Student: How does a small helical protein grip a helical surface where leucines, isoleucines and alanines lie among charged side chains?

Tutor: It has to cover the oily patches while keeping charged groups paired or in water. Here the target is a histidine kinase from Sinorhizobium, and the binder is an 89-residue minibinder. All structures and binding effects we discuss are computed predictions, not experimental measurements.

Student: The target sequence is: MSPTTDFIVELIRAAKTGIRGSNRAKDVLIDLHQASAKSDRLAPNEIRDALIDAADVIRTLKIALDGKE

The starting binder is: SLRERMKQLIVAGRIFRKLALKLFPPETLEELAETMKENEEIADELEKAVEEIKSEEDMKKAMKIAKKLGDSEERFINKVEEALEKQSQ

Modelled complex:
């Protein structure tokens, strides 16, 4: 669909797994900020899909931080 | 690292709220506004705490705020998911 949506989804999934090639939190934060800026051009269904993926990232991070892992 | 995970939680939450602002109509946003404000205030608090980590004591303080943020953001996500389901009907 939109390259912008694919980009945002990839960045969110990389943050979720920690396996994507980002070496530092600063690099990940910069990438996520750039993806968020591009979200202004997303269609409603793309925004909904991104919301669902972002929620999964947040829940995964919450569990990781609660478990000290 | 834990510091990186806390920064990611802040950013992911801000992205989530920005996307919700773009998707939902004003009446839905009014229902969500108080929780969105609370989440942003806690995110600001955590961001400052993470920037000021110099000791293990500072890390423990930041972790407490991160737990508070995660819990509040999950509650907000639940409300958004309910709103999304109503849109599909």
């Amino acid at each position: 669909m939109s390259p912008t949506t694919d980009f945002i989804v990839e960045l969110i999934r990389a943050a979720k797994t920690g396996i994507r090639g980002s070496n530092r939190a600063k690099d990940v934060l910069i990438d996520l900020h750039q993806a968020s800026a591009k979200s202004d051009r997303l269609a409603p269904n793309e925004i909904r899909d991104a919301l669902i993926d972002a929620a999964d990232v947040i829940r995964t991070l919450k569990i990781a931080l609660d478990g000290k892992e | 690292s834990l510091r990186e995970r806390m920064k990611q939680l802040i950013v992911a939450g801000r992205i989530f709220r920005k996307l919700a602002l773009k998707l939902f109509p004003p009446e839905t946003l009014e229902e969500l506004a108080e929780t969105m404000k609370e989440n942003e205030e806690i995110a600001d608090e955590l961001e400052k705490a993470v920037e000021e980590i110099k000791s293990e004591e500072d890390m423990k303080k930041a972790m407490k705020i991160a737990k508070k943020l995660g819990d509040s953001e999950e509650r907000f996500i639940n409300k958004v998911e309910e709103a999304l389901e109503k849109q599909s009907q």

Tutor: That binder begins as the current lead. Each variant is built on the current lead and replaces it only by ranking better.

Student: What about the binder's Lys18 to Gln? In the first helix, this lysine hydrogen-bonds to the target's Ser36, including its backbone.

Tutor: The variant ranks about the same. Glutamine still hydrogen-bonds to Ser36 and rests against it, so a positive charge seems unnecessary here.

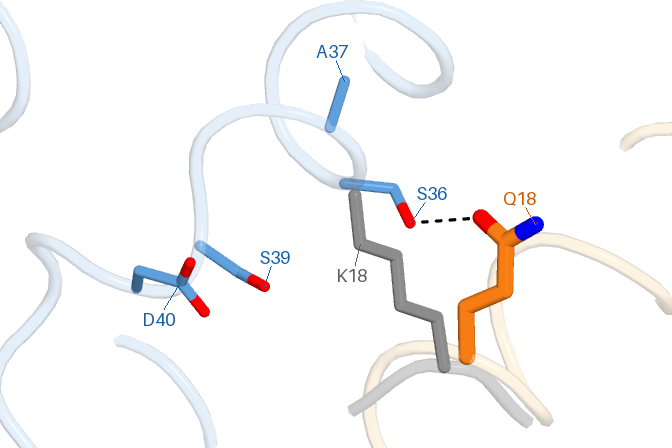
Lys18 to Gln near the target's Ser36 and Asp40, with the old side chain gray, the new one orange and target residues blue. The close-ups each come from a single predicted structure, whose polar contacts are dashed; the text counts only contacts that most of the models share.

Student: And Arg5 to Lys, Gln8 to Met and Phe16 to Ile together, all in the first helix? Arg5 touches the target's Leu61 and Leu65, Gln8 its Leu61, and Phe16 its Leu51, Ala54, Ala55 and Ile58.

Tutor: This ranks better and becomes the current lead. Lys5 adds the target's Ala64, and Ile16 keeps the same partners. Met8 reaches the target's Phe7, Ala25, Lys26 and Leu29 as well as Leu61, while the binder's Glu4 gains a salt bridge to Lys26. A flexible, nonpolar chain plausibly suits that mostly oily patch, but the credit belongs to the combination.

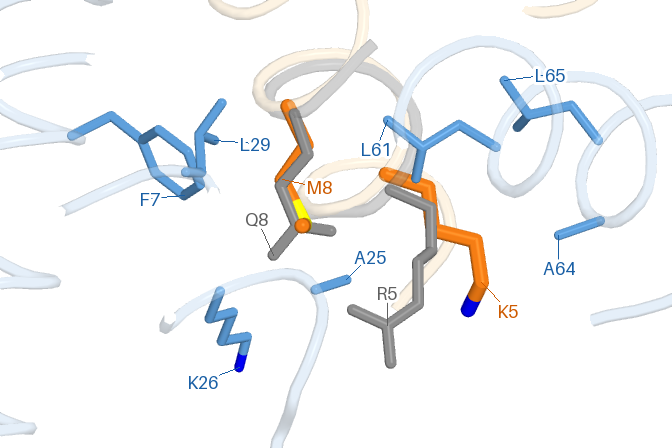
Gln8 to Met and Arg5 to Lys, with the target's Phe7, Ala25, Lys26, Leu29, Leu61, Ala64 and Leu65.

Student: What of Leu2 to Met, Glu4 to Ser and Leu9 to Pro? Leu2 grazes the target's Leu65, Glu4 meets its Phe7 and Lys26, and Leu9 lies against its Ile58 and Leu61.

Tutor: The variant is far inferior by the score, and no reliable binding arrangement emerges. Proline lacks the backbone hydrogen that a helix needs, making it a suspect, though serine also gives up a charge. The causes cannot be separated.

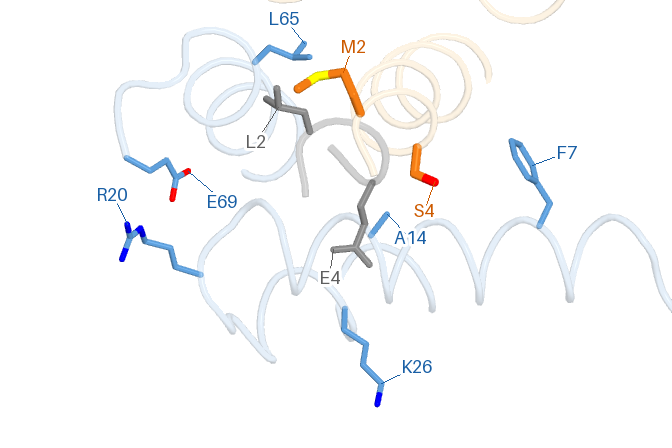
Glu4 to Ser and Leu2 to Met, with the target's Phe7, Lys26 and Leu65.

Student: In the third helix, Glu74 forms a salt bridge with the target's Lys62. How does Glu74 to Asp fare?

Tutor: The ranking hardly moves. Aspartate stays against Lys62 and pairs with the target's Arg59. With both basic residues nearby, either acid can apparently find a partner.

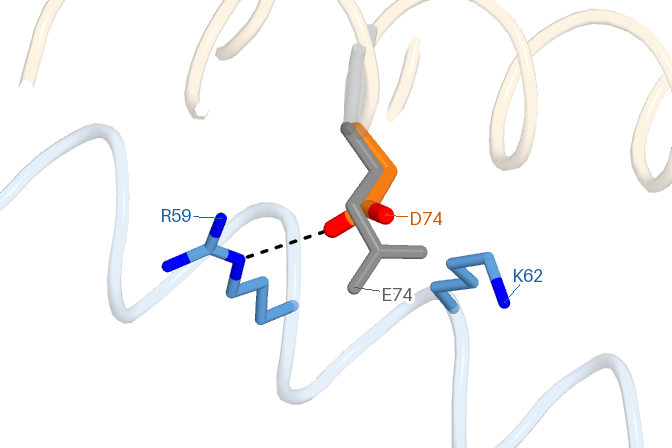
Glu74 to Asp beside the target's Arg59 and Lys62.

Student: And Gly13 to Ala? This first-helix glycine only brushes the target's Ile58.

Tutor: It ranks worse. Alanine makes no lasting target contact. The binder's Leu9 and Ala12 lose the target's Ile58, and Ile16 loses its Ala55, despite some gains along the third helix. Alanine usually favors helices, but its methyl group may disturb close packing here.

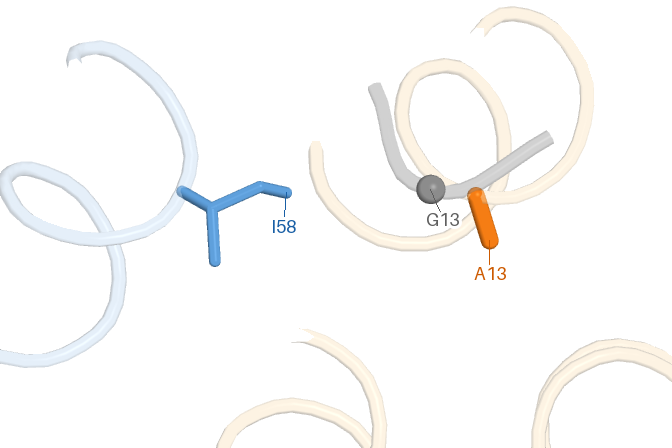
Gly13 to Ala near the target's Ile58.

Student: What about Met8 to Ile? Methionine lies among the target's Phe7, Ala25, Lys26, Leu29 and Leu61.

Tutor: That one ranks far worse. Isoleucine picks up the target's Ile19 and Val28 but leaves Phe7 and Lys26, and the binder's Glu4 loses both too. Being nonpolar seems insufficient: a side chain that branches beside the backbone may fit this patch less well than a long, flexible one.

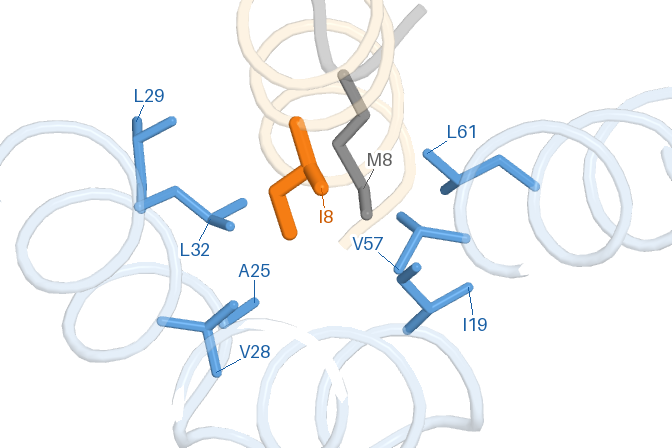
Met8 to Ile among the target's Ile19, Ala25, Val28, Leu29 and Leu61.

Student: And Glu4 to Asp alone? Glutamate touches the target's Phe7 and forms a salt bridge with its Lys26.

Tutor: The score finds little difference. Aspartate keeps the Phe7 contact and the salt bridge, so the shorter acid appears to reach far enough.

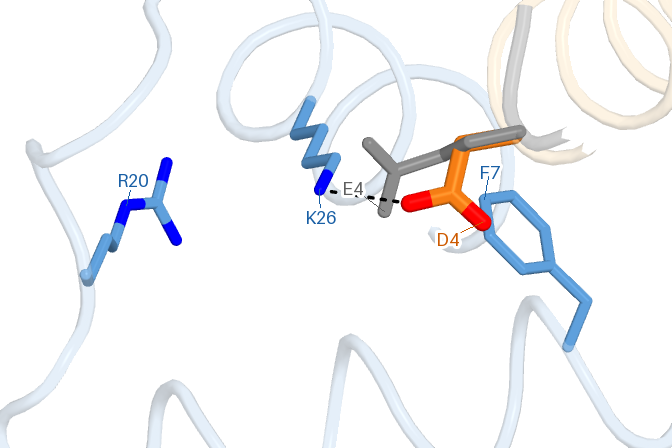
Glu4 to Asp near the target's Phe7 and Lys26.

Student: At the end of the first helix, Leu23 rests on the target's Pro44, Ile47 and Arg48. What happens with Leu23 to Asn?

Tutor: It is far inferior by the score. Asparagine touches the target's Ile47 and Leu51 but loses Pro44 and Arg48, and the binder's distant Glu4 loses its salt bridge. A polar amide probably covers this oily surface poorly, which may unsettle the whole helix.

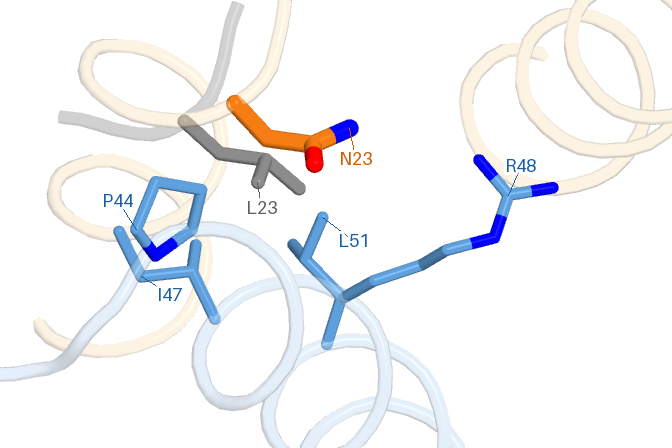
Leu23 to Asn, with the target's Pro44, Ile47, Arg48 and Leu51.

Student: What about Leu2 to Glu, at the other end, where leucine just skims the target's Leu65?

Tutor: The variant ranks level with the current lead. Glutamate lies against the target's Lys68 without a salt bridge. This edge position probably has enough water around it to tolerate a charge.

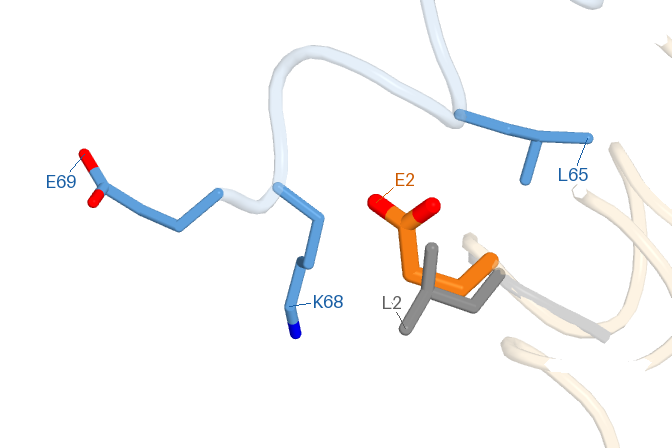
Leu2 to Glu near the target's Leu65, Lys68 and Glu69.

Student: Consider Phe24 to Met in a loop, with Glu73 to Gln and Ile77 to Tyr in the third helix. Phe24 grazes the target's Leu51, Glu73 grazes its Ile58, and Ile77 sits on its Ala55 and Ile58.

Tutor: Together they rank far worse. Met24 has no stable target contact, and Gln73 settles against Ile58. Tyr77 trades Ile58 for the target's Leu51 and Ile52, keeping Ala55. Its ring may be too bulky, but no edit is isolated.

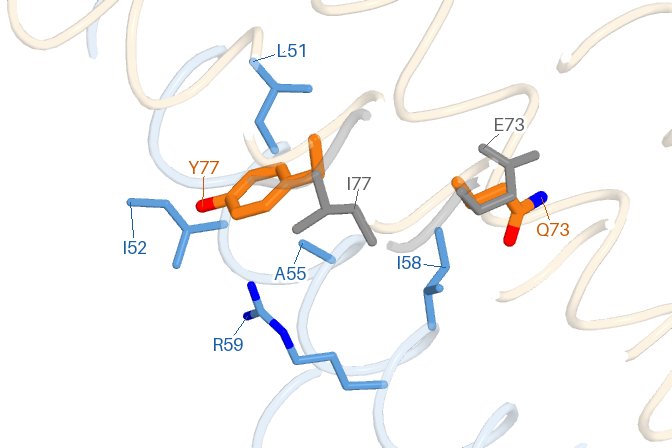
Ile77 to Tyr and Glu73 to Gln, with the target's Leu51, Ile52, Ala55 and Ile58.

Student: How about Met8 to Leu, Leu9 to Thr and Phe24 to Tyr? Met8 spans the patch from the target's Phe7 to Leu61, Leu9 touches its Ile58 and Leu61, and Phe24 brushes its Leu51.

Tutor: This variant ranks far worse, with no dependable placement on the target. Reshaping one nonpolar contact while making its neighbor smaller and more polar could undermine the helix's fit, although Tyr24 may also contribute.

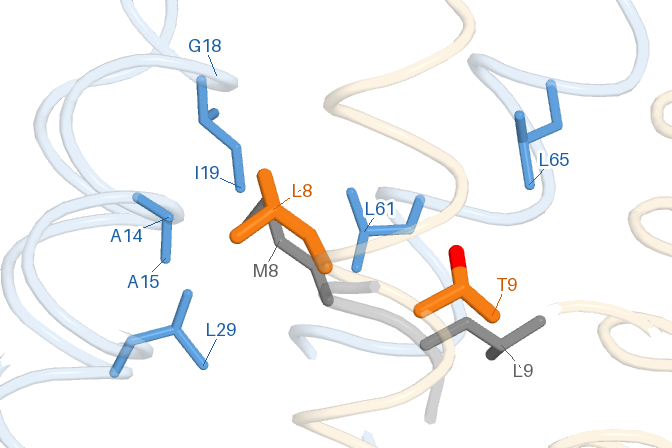
Met8 to Leu and Leu9 to Thr, with the target's Ile19, Leu29, Leu61 and Leu65.

Student: And Met8 to Ile with Lys22 to Ile and Gly70 to Val? Met8 occupies that same patch. Lys22 touches the target's Ser39 and Ile47 and pairs with its Asp40, while Gly70, in the third helix, skims its Lys62.

Tutor: By the score it is far inferior. The binder shifts, leaving Ile8 with only the target's Leu61. Ile22 gives up the salt bridge and just grazes Ile47, while Val70 meets the target's Lys62 and Leu65. Ile8 is already costly alone, so this says little about the other edits.

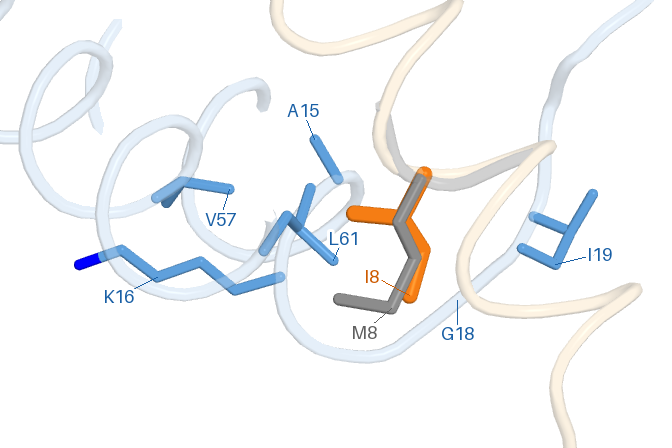
Met8 to Ile near the target's Ile19, Val57 and Leu61, with the old binder laid onto the new pose.

Student: What of Ile16 to Leu? Isoleucine covers the target's Leu51, Ala54, Ala55 and Ile58.

Tutor: The ranking is essentially unchanged. Leucine keeps those partners except Ala55. This patch seems to accept either shape of nonpolar side chain.

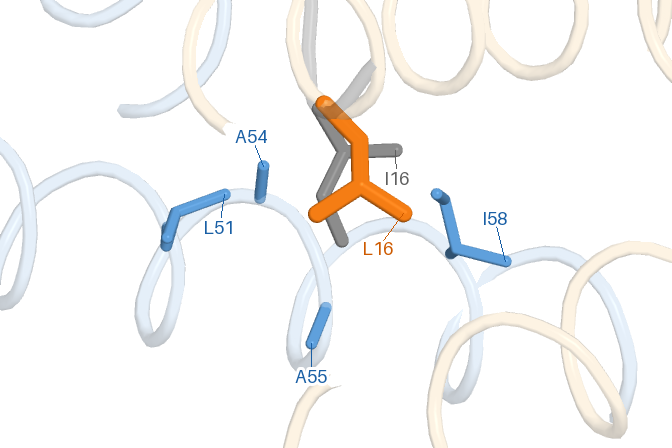
Ile16 to Leu against the target's Leu51, Ala54, Ala55 and Ile58.

Student: And Lys7 to Ile? This first-helix lysine leans on the target's Phe7.

Tutor: The variant is superior by the score and becomes the current lead. Isoleucine contacts the target's Pro3 and Thr4 as well as Phe7. The binder's Val11 gains Phe7 while losing the target's Leu29, and its Val50 gains Pro3. A compact nonpolar group probably covers the start of the target chain better than a charged one.

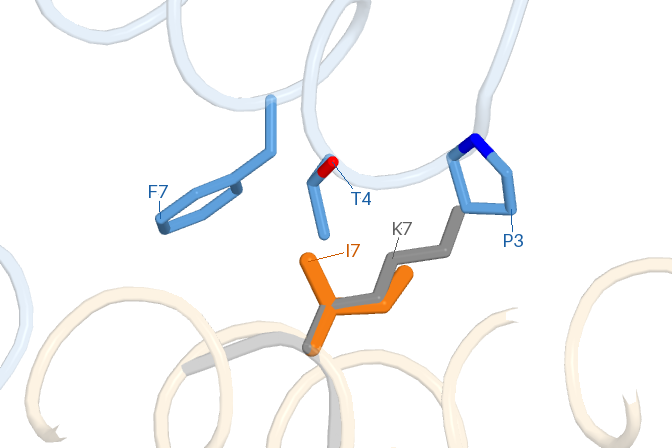
Lys7 to Ile beside the target's Pro3, Thr4 and Phe7.

Student: Late in the third helix, Leu84 rests on the target's Arg48. What does Leu84 to Ile do?

Tutor: It ranks about the same. Isoleucine keeps Arg48 and adds the target's Leu51, which the binder's Val80 loses. The changes may simply cancel.

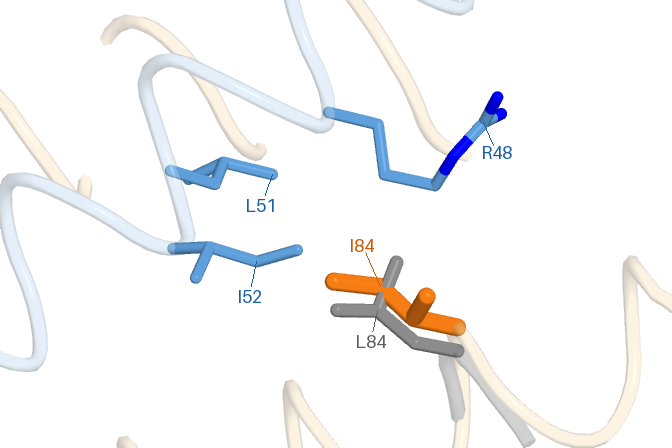
Leu84 to Ile near the target's Arg48, Leu51 and Ile52.

Student: What about Met63 to Val, in the same helix? Methionine touches the target's Leu65 and Lys68.

Tutor: The score rates the two alike. The shorter valine has no persistent target contact, which suggests that these peripheral contacts add little.

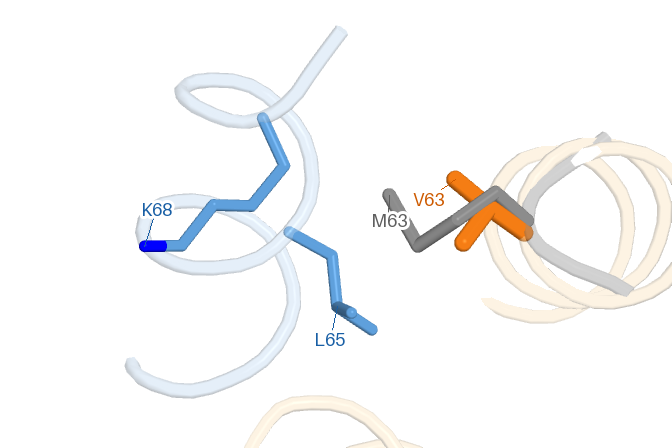
Met63 to Val near the target's Leu65 and Lys68.

Student: And Val11 to Gly, Leu19 to Ile and Val80 to Ile? In the first helix, Val11 touches the target's Thr4 and Phe7, and Leu19 its Ile47, Ala50 and Leu51. Val80, in the third, also meets Leu51.

Tutor: The combination ranks far worse. Gly11 holds no steady target contact, Ile19 keeps only Leu51, and Ile80 stays on Leu51. Thinner packing along the first helix is a likely cause, and glycine may also loosen that helix, but the blame cannot be divided.

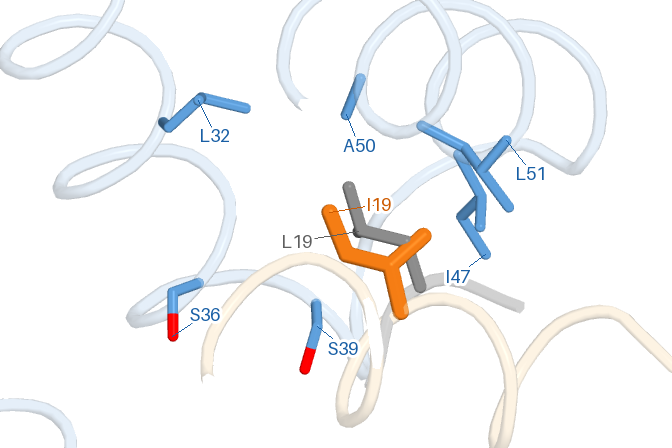
Leu19 to Ile, with the target's Ile47, Ala50 and Leu51.

Student: Which design comes out best overall?

Tutor: The one carrying Arg5 to Lys, Lys7 to Ile, Gln8 to Met and Phe16 to Ile. It ranks far better than the start, and its interface is predicted with confidence.

Its sequence is: SLREKMIMLIVAGRIIRKLALKLFPPETLEELAETMKENEEIADELEKAVEEIKSEEDMKKAMKIAKKLGDSEERFINKVEEALEKQSQ

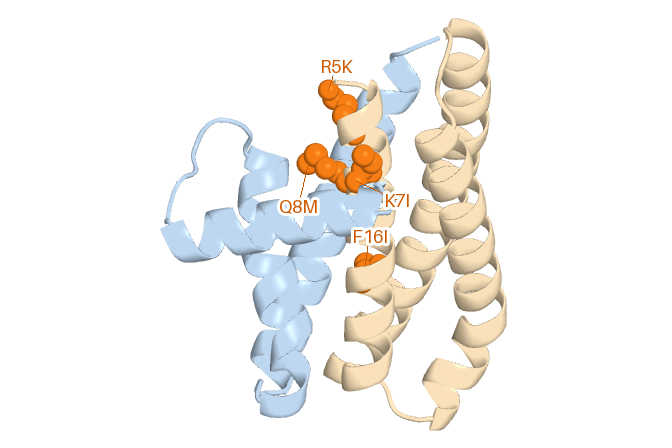
The final complex, with the target pale blue, the binder pale orange and side chains that differ from the start as orange spheres.

Student: So what does this target want from a binder?

Tutor: The predictions favor a closely fitted, nonpolar face along the binder's first helix. That means isoleucine at position 7 against the target's Pro3, Thr4 and Phe7, flexible methionine at 8 between its Phe7, Leu29 and Leu61, isoleucine or leucine at 16 over its Leu51 and Ile58, and leucine at 23 on its Pro44 and Ile47. The binder's Leu9, Val11, Leu19 and Ile77 extend the nonpolar contact, though they change only alongside other edits, so their individual importance is less certain.

Around that face, the modelled binder pairs Glu4 with the target's Lys26, Lys22 with its Asp40, Asp71 and Glu74 with its Lys62, and Glu81 with its Arg59. Either acid serves at binder positions 4 and 74, and positions 2, 18, 63 and 84 tolerate the substitutions tried.

The predictions argue against isoleucine at binder position 8, polar asparagine at 23 and even a methyl group added to Gly13. With less certainty, they also disfavor proline or threonine at 9, glycine at 11 and a bulky ring at 77.